# Tuning a nanobody against glucose PTS transporter subunit EIIB

The target is glucose PTS transporter subunit EIIB from Bacilli, possibly a single domain of it.

Target sequence: MAQKDYSQLAKAIVAGVGGKENIDSLIHCITRLRFYLKDESKAQTETIKALDGVINVQKASGQYQVVIGNQVTAVYDAVIAEIGADFADEDETAQVVAKTKRKQNLTPWGT

Starting nanobody, numbered sequentially along its chain: QVQLQESGGGLVQAGGSLRLSCAASGNTSSIKLTGWYRQAPGKEREFVAAIDIDGETDYADSVKGRFTISRDNAKNTVYLQMNSLKPEDTAVYYCASNGRDYWGQGTQVTVSS

In silico complex, binder last:
Amino acid sequence: MAQKDYSQLAKAIVAGVGGKENIDSLIHCITRLRFYLKDESKAQTETIKALDGVINVQKASGQYQVVIGNQVTAVYDAVIAEIGADFADEDETAQVVAKTKRKQNLTPWGT
Amino acid sequence: QVQLQESGGGLVQAGGSLRLSCAASGNTSSIKLTGWYRQAPGKEREFVAAIDIDGETDYADSVKGRFTISRDNAKNTVYLQMNSLKPEDTAVYYCASNGRDYWGQGTQVTVSS
């Protein structure tokens, strides 16, 4: 059967943080998304806090943190699908990208 | 299945302090995030504070610097230390786990001026 679809939540979060162009990178922990934003003043914090599936938003440690709770991995995957794998900062993603690109001496990433 | 029980509410003068407790039982190993919410008469329930299993904390702007959330893993209990209380902190306080999947019954906090 279909998995729960977080694509609309992900789109709303991306729009709320100022769009793909305002994101430097994204990681997640066990409960929260951690955005590194270019300009935090573009983020619509109260709009994001009101989203169904968002517990809170906190700015700390140079990060714009969106607290999701136990569904954070599914929401993270949906956000990466929306903005592209280049924003992912996980070791697993880096390993997959390195294998795909054949660890070469070359060229920009191609995105 | 998780059960949550709040305690520690009561009547306190403005400027005073209270500590709320949220004791968890049942399948407590499934809890990744515990939070406190409050609801004042005639208002919607609002977020107050949360702590995750890694010990990271979140606070509503209205309580930052006055409230502290903490956890005692051995007792499966989350605490909310409330200092410098104001009449506008008067509400029923609820604890909830895992993004509001499980809720306690609530404990009344009344701050008199």
């Amino acid at each position: 059967m279909a998995q729960k679809d977080y694509s609309q939540l992900a789109k709303a979060i991306v729009a709320g943080v100022g769009g793909k162009e305002n994101i430097d990178s994204l990681i997640h922990c066990i409960t929260r998304l951690r955005f590194y934003l270019k300009d935090e003043s573009k983020a619509q914090t109260e709009t994001i806090k009101a989203l169904d599936g968002v517990i809170n938003v906190q700015k700390a440690s140079g990060q714009y943190q969106v607290v999701i709770g136990n569904q954070v991995t599914a929401v993270y995957d949906a956000v990466i699908a929306e903005i592209g794998a280049d924003f992912a900062d996980e070791d697993e993603t880096a390993q997959v990208v390195a294998k795909t690109k054949r660890k070469q001496n070359l060229t920009p990433w191609g995105t | 299945q998780v059960q949550l029980q709040e305690s520690g509410g009561g009547l306190v003068q403005a400027g005073g302090s209270l500590r709320l407790s949220c004791a968890a039982s049942g399948n407590t190993s499934s809890i990744k995030l515990t939070g406190w919410y409050r609801q004042a008469p005639g208002k919607e329930r609002e977020f107050v504070a949360a702590i995750d299993i890694d010990g990271e904390t979140d606070y509503a702007d209205s309580v930052k610097g006055r409230f502290t959330i903490s956890r005692d893993n051995a007792k499966n209990t989350v605490y909310l230390q409330m200092n410098s209380l104001k009449p506008e902190d008067t509400a029923v306080y609820y604890c909830a786990s895992n993004g509001r999947d499980y809720w306690g019954q609530g404990t009344q906090v009344t701050v008199s001026s």

All structures and binding outcomes here are computer predictions, not measurements.

## CDR1 and CDR2 at the target's Thr31 and Arg32

Problem: The binder's Leu33, in CDR1, rests against target Thr31. Does L33E bind more tightly or more loosely than the starting design, our first reference?

Solution: More loosely, the prediction says. No reliable pose emerges, but burying a charge here is probably costly.

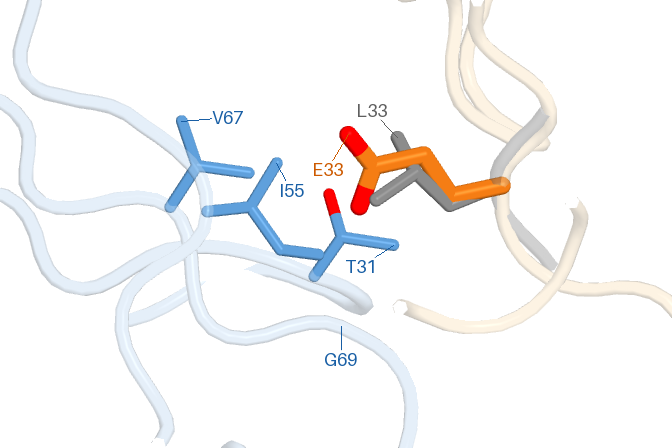
L33E overlaid on the reference pose near target Thr31 and Ile55, with the old side chain gray, the new orange and target residues blue. Here and below, any dashes link polar atoms that lie close in one sampled model; the discussion ignores those that don't recur across predictions.

Problem: In CDR2, Asp58 forms a salt bridge with target Arg32. Does D58Y enhance binding?

Solution: No, predicted binding falls, and the candidate's placement is uncertain. The ring may be too bulky.

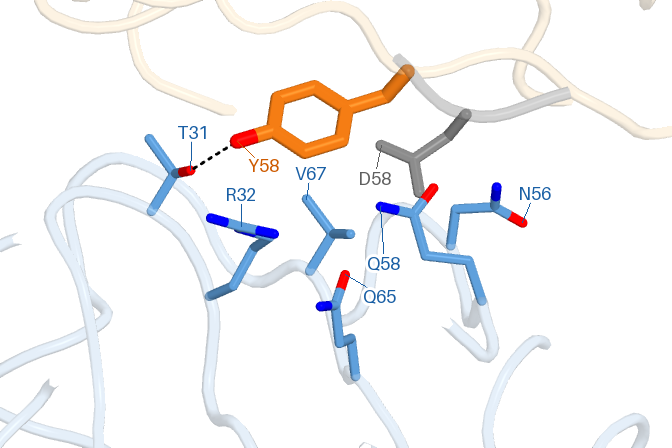
D58Y beside target Arg32, Asn56 and Gln58.

Problem: D58T replaces the same salt-bridging aspartate. How should it rank against the reference?

Solution: Far above it in predicted binding, so it becomes the reference. Thr58 hydrogen-bonds to target Asn56 and Gln58, suggesting that a compact hydroxyl suits these amides. Binder Asp52 loses its bridge to target Arg32, while binder Ile53 and Asp54 reach target Thr100.

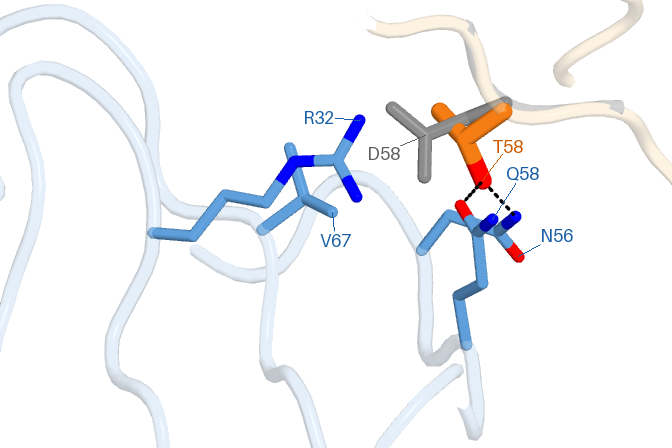
D58T near target Asn56 and Gln58, with the old binder overlaid on the new pose.

Problem: Binder Leu33 now touches target Thr31 and Ile55, while Thr58 and the Tyr59 backbone both bond to target Asn56. Which way does L33V/T58N/Y59V shift affinity?

Solution: Sharply downward in the prediction, without a dependable pose. No single substitution can be blamed.

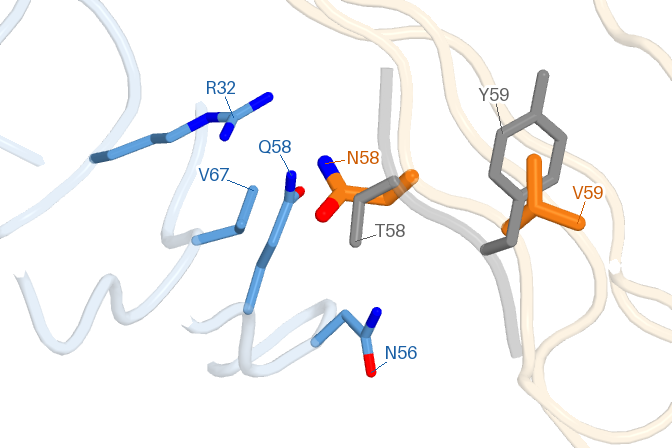
T58N/Y59V beside target Asn56 and Gln58.

Problem: L33R/D52E/I53T alters Leu33 and Asp52, both contacting target Thr31, and Ile53, which touches target Ile30, Thr100 and Gln104. Is binding tighter or looser?

Solution: Much looser, as modelled. The pose is unresolved, though arginine may fit poorly against the target's nonpolar Ile55.

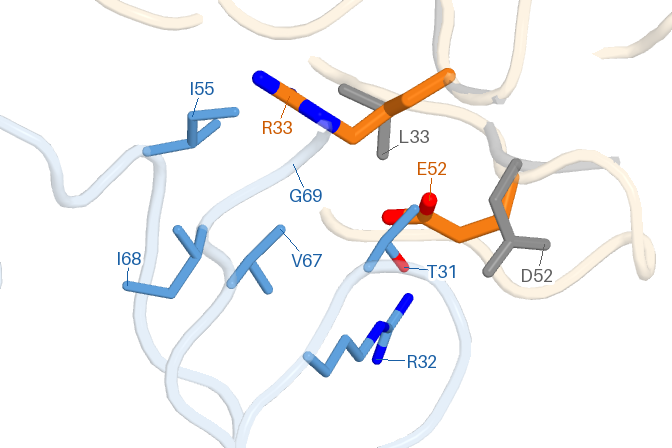
L33R/D52E overlaid on the reference pose near target Thr31, Arg32 and Ile55.

Problem: Binder Asp52 hydrogen-bonds to target Thr31. Does D52T alone improve binding?

Solution: No, it greatly reduces predicted binding. Threonine touches Thr31 without that bond, and neighbouring Ile53 loses its hold on target Ile30, Thr100 and Gln104. Aspartate may help position the loop.

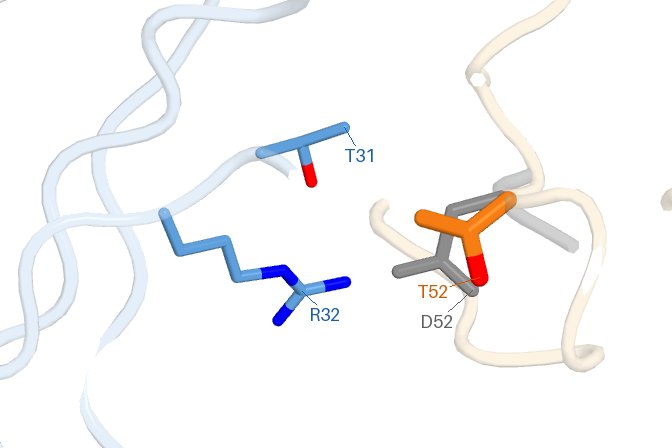
D52T beside target Thr31 and Arg32.

## Across the three binding loops

Problem: Binder Glu56 pairs with target Arg32 and Arg34. In CDR3, Gly99 grazes target Ile55, and Arg100 bonds to the target's Val54 backbone. Where does E56D/G99M/R100T rank?

Solution: Far below the reference in predicted binding. Met99 meets target Gly53 and Ile55, but the new threonine has no lasting partner and Asp56 bridges only to Arg34. Aspartate's shorter reach may contribute, though it is not tested alone.

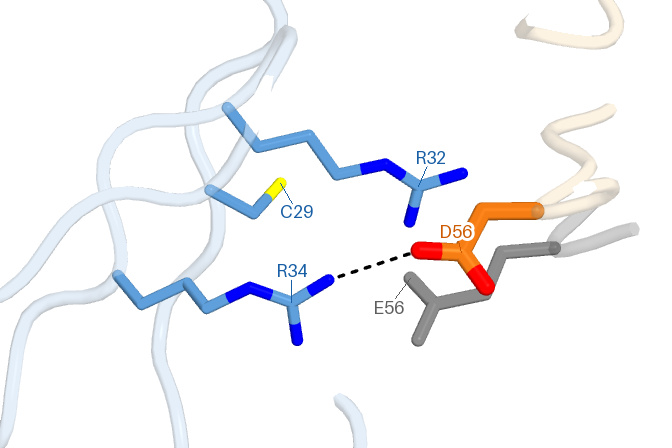
E56D beside target Arg32 and Arg34.

Problem: Binder Lys32 skims target Ile30, Thr31 and Asn70, Asn98 lies against that same asparagine, and Arg100 bonds to target Val54. Which way does K32L/N98D/R100K move affinity?

Solution: Neither way; expected affinity is about unchanged. Leu32 contacts target Ile30 and the Asp98 backbone bonds to target Asn70, while Lys100 lets go of Val54. Gains and losses may cancel.

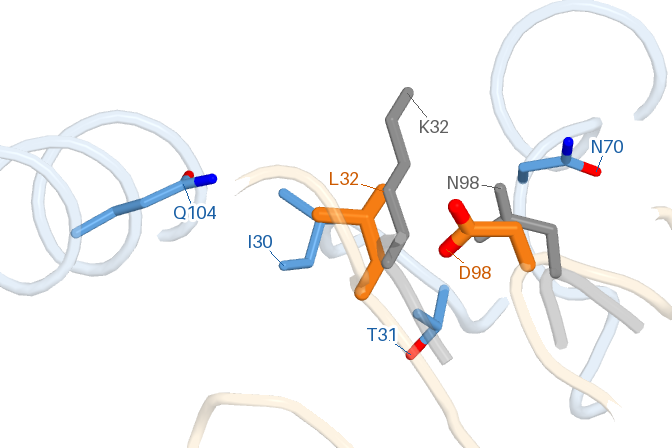
K32L/N98D beside target Ile30 and Asn70.

Problem: D52Q replaces the binder aspartate bonded to target Thr31 with a longer, neutral amide. Does it bind more tightly or more loosely?

Solution: More loosely, by prediction. Gln52 bonds to target Thr31 and Arg32, but binder Ile53 and Asp54 lose target Thr100. The extra length may displace the loop.

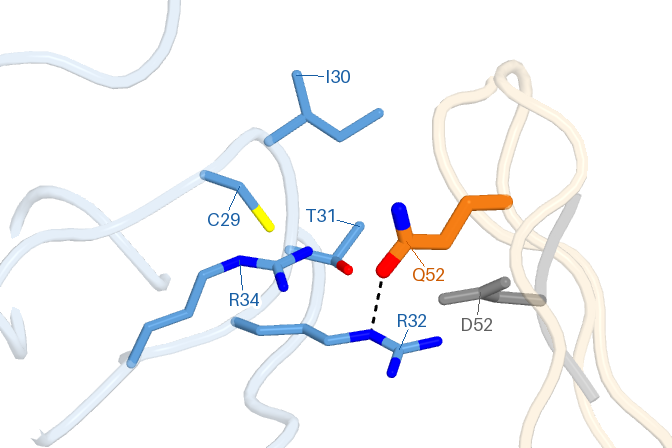
D52Q beside target Ile30, Thr31 and Arg32.

Problem: Binder Arg100 hydrogen-bonds to the target's Val54 backbone. Does R100K by itself enhance binding?

Solution: No, computed binding stays about the same. Lysine finds no stable contact, so that bond appears dispensable.

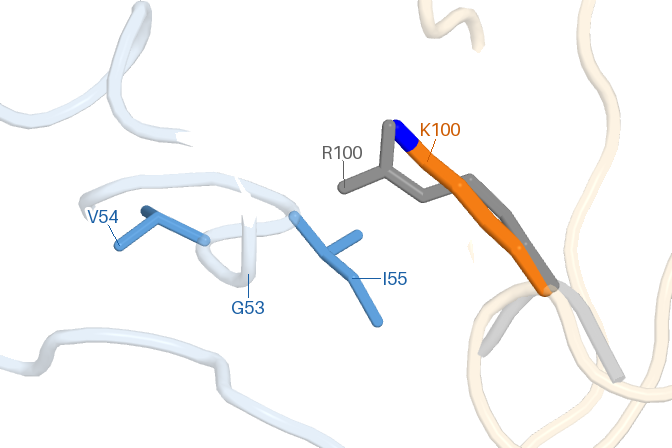
R100K beside target Gly53, Val54 and Ile55.

Problem: K32V/D54N/R100K combines that swap with changes to the lightly engaged Lys32 and to Asp54, which bonds to target Thr100. How does it rank?

Solution: Above the reference in predicted binding, and all three substitutions carry forward. Val32 nestles against target Asn70, which also gains a bond from binder Asp101, and Asn54 keeps the Thr100 bond. Binder Asp52 and Glu56 lose their bonds to target Thr31 and Arg32, respectively. Since R100K alone is neutral, the benefit probably involves one or both of the others.

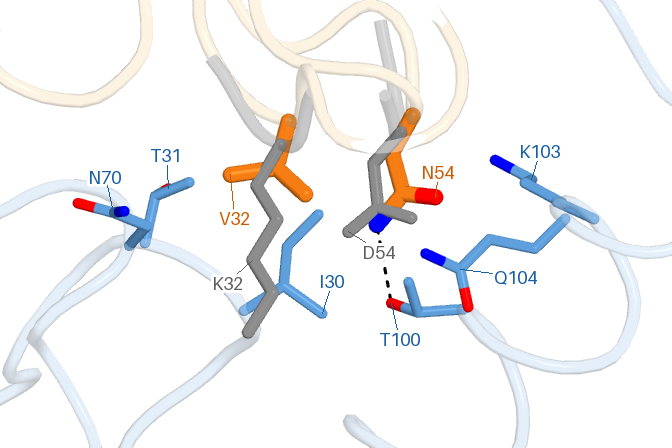
K32V/D54N beside target Asn70 and Thr100.

Problem: Binder Val32 touches target Asn70, Glu56 bridges to target Arg34, and Thr58 bonds to target Asn56 and Gln58. Where does V32K/E56M/T58D send affinity?

Solution: Steeply downward, as computed, with no trustworthy pose. Two reversions accompany the loss of a salt-bridging charge, and any could contribute.

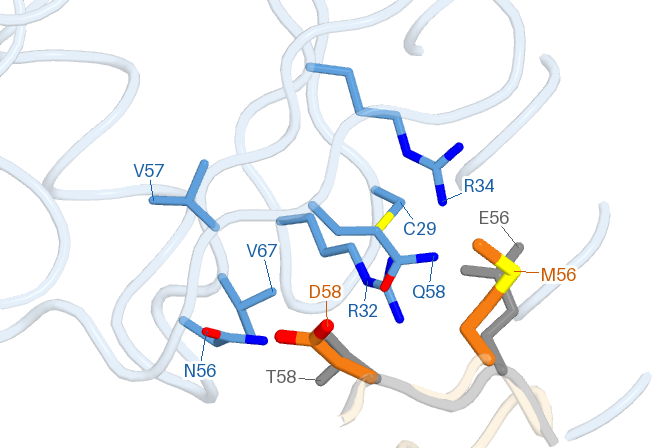
E56M/T58D overlaid on the reference pose near target Arg34, Asn56 and Gln58.

## Around the target's Val54 and Ile55

Problem: Binder Lys100 only brushes target Val54. Does K100G tighten or loosen binding?

Solution: Neither; it is predicted to bind about as well, and lysine stays. Glycine makes no persistent contact, again suggesting that this side chain matters little.

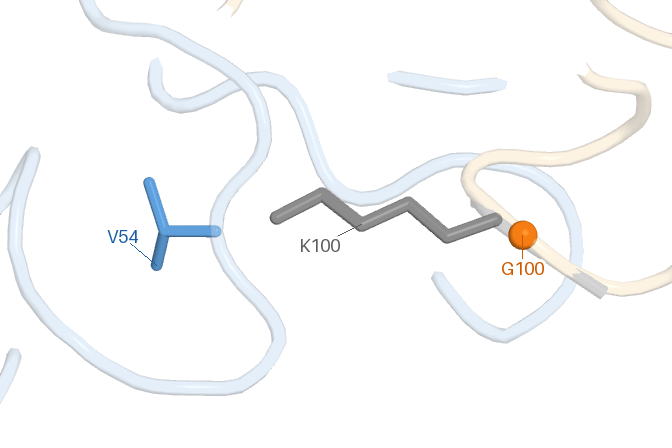
K100G beside target Val54.

Problem: Binder Leu33 sits against target Thr31. Does L33M strengthen binding?

Solution: No, modelled binding is essentially unaltered, and leucine stays. Methionine touches target Thr31 and Val67, so another sizeable hydrophobic residue seems acceptable.

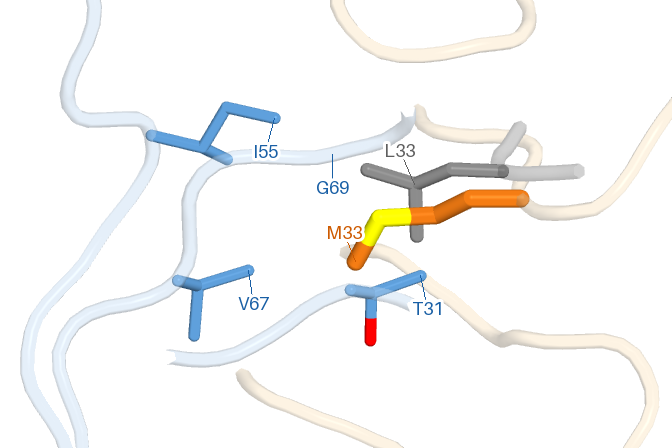
L33M beside target Thr31 and Val67.

Problem: L33N instead offers target Thr31 a polar amide of roughly leucine's size. Where does this candidate rank?

Solution: Far below the reference in predicted binding. It has no convincing pose, but the contrast with methionine suggests that nonpolar character matters.

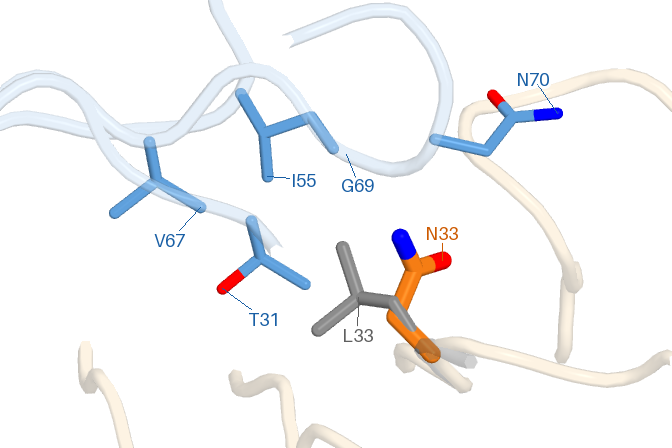
L33N overlaid on the reference pose near target Thr31, Ile55 and Val67.

Problem: Binder Gly99 makes only glancing contact with target Ile55, Ile68 and Asn70. In which direction does G99Y shift affinity?

Solution: Upward; predicted affinity rises, making this the reference. Tyr99 lies against target Gly53 and Ile55, hydrogen-bonds to the target's Asp52 and Gly53 backbone, and bonds through its own backbone to target Asn70. The ring plausibly fills space that glycine leaves empty. The binder's own Asp52 also regains its bond to target Thr31.

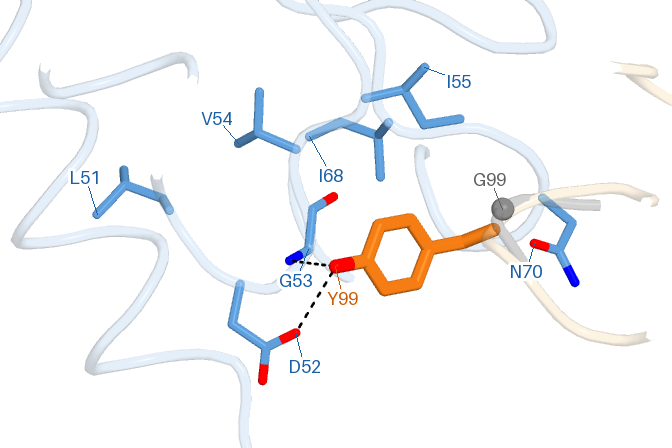
G99Y beside target Asp52, Gly53, Ile55 and Asn70.

## Along the target's Ile55 to Gln58 stretch

Problem: Binder Thr58 still bonds to target Asn56 and Gln58. Does T58D enhance binding in this setting?

Solution: No, it reduces predicted binding. Binder Asp58 and Asp52 both form salt bridges with target Arg32, but target Asn56 loses its hydrogen bonds to binder position 58 and the Tyr59 backbone. A close fit along this strand seems worth more than added charge pairing.

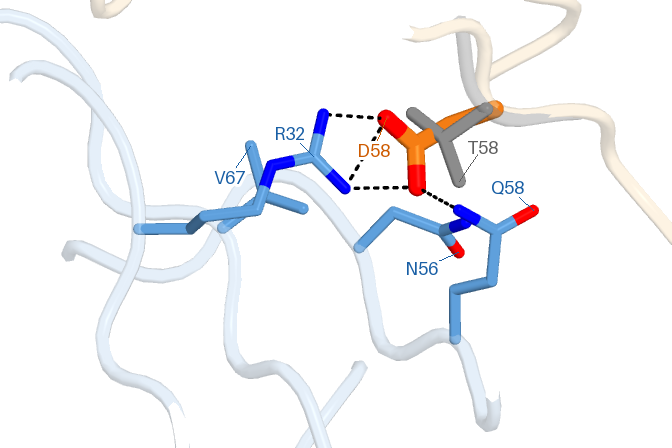
T58D beside target Arg32, Asn56 and Gln58.

Problem: Binder Leu33 contacts target Thr31 and Ile55. How does L33S compare with the reference?

Solution: Its predicted binding is far weaker. Serine holds no consistent contact, and binder Tyr99 loses its bonds to target Asp52 and Gly53. Leucine's bulk may also help seat CDR3.

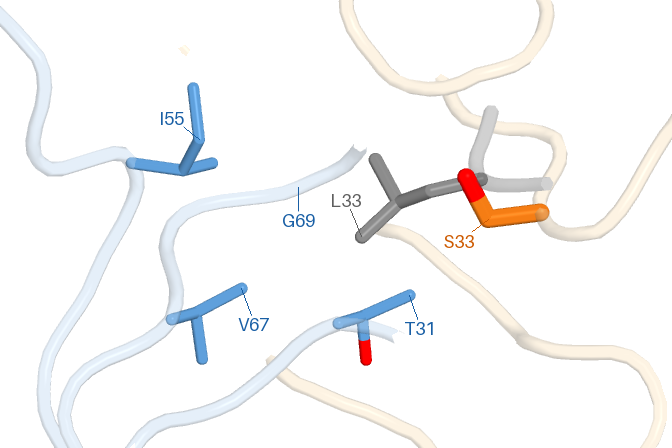
L33S beside target Thr31, Ile55 and Val67.

## The whole interface

The best design overall carries K32V/D54N/D58T/G99Y/R100K. It is predicted to bind far better than the start, with a confidently modelled interface.

Final sequence: QVQLQESGGGLVQAGGSLRLSCAASGNTSSIVLTGWYRQAPGKEREFVAAIDINGETTYADSVKGRFTISRDNAKNTVYLQMNSLKPEDTAVYYCASNYKDYWGQGTQVTVSS

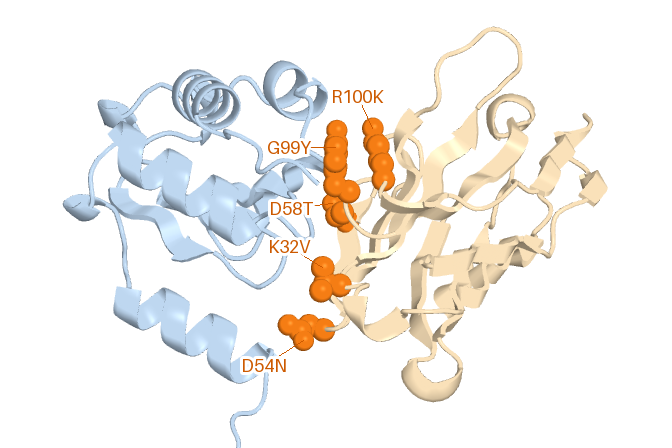
The final complex, with the target pale blue, the binder pale orange and side chains that differ from the start as orange spheres.

What does this target want? In the binder's CDR2, the predictions favor threonine at 58, bonding to target Asn56 and Gln58, and aspartate at 52, bonding to target Thr31. They also favor leucine or methionine at 33, against target Thr31, and tyrosine at 99, covering target Gly53 and Ile55.

Support for the binder's Val32, Asn54 and salt-bridging Glu56 is less direct, because those positions change only alongside others. Binder position 100 looks permissive, accepting arginine, lysine or glycine.

The predictions argue against polar or charged residues at binder position 33, threonine or glutamine at 52, and aspartate or tyrosine at 58. They also suggest judging each new bond by what neighbouring residues give up to allow it.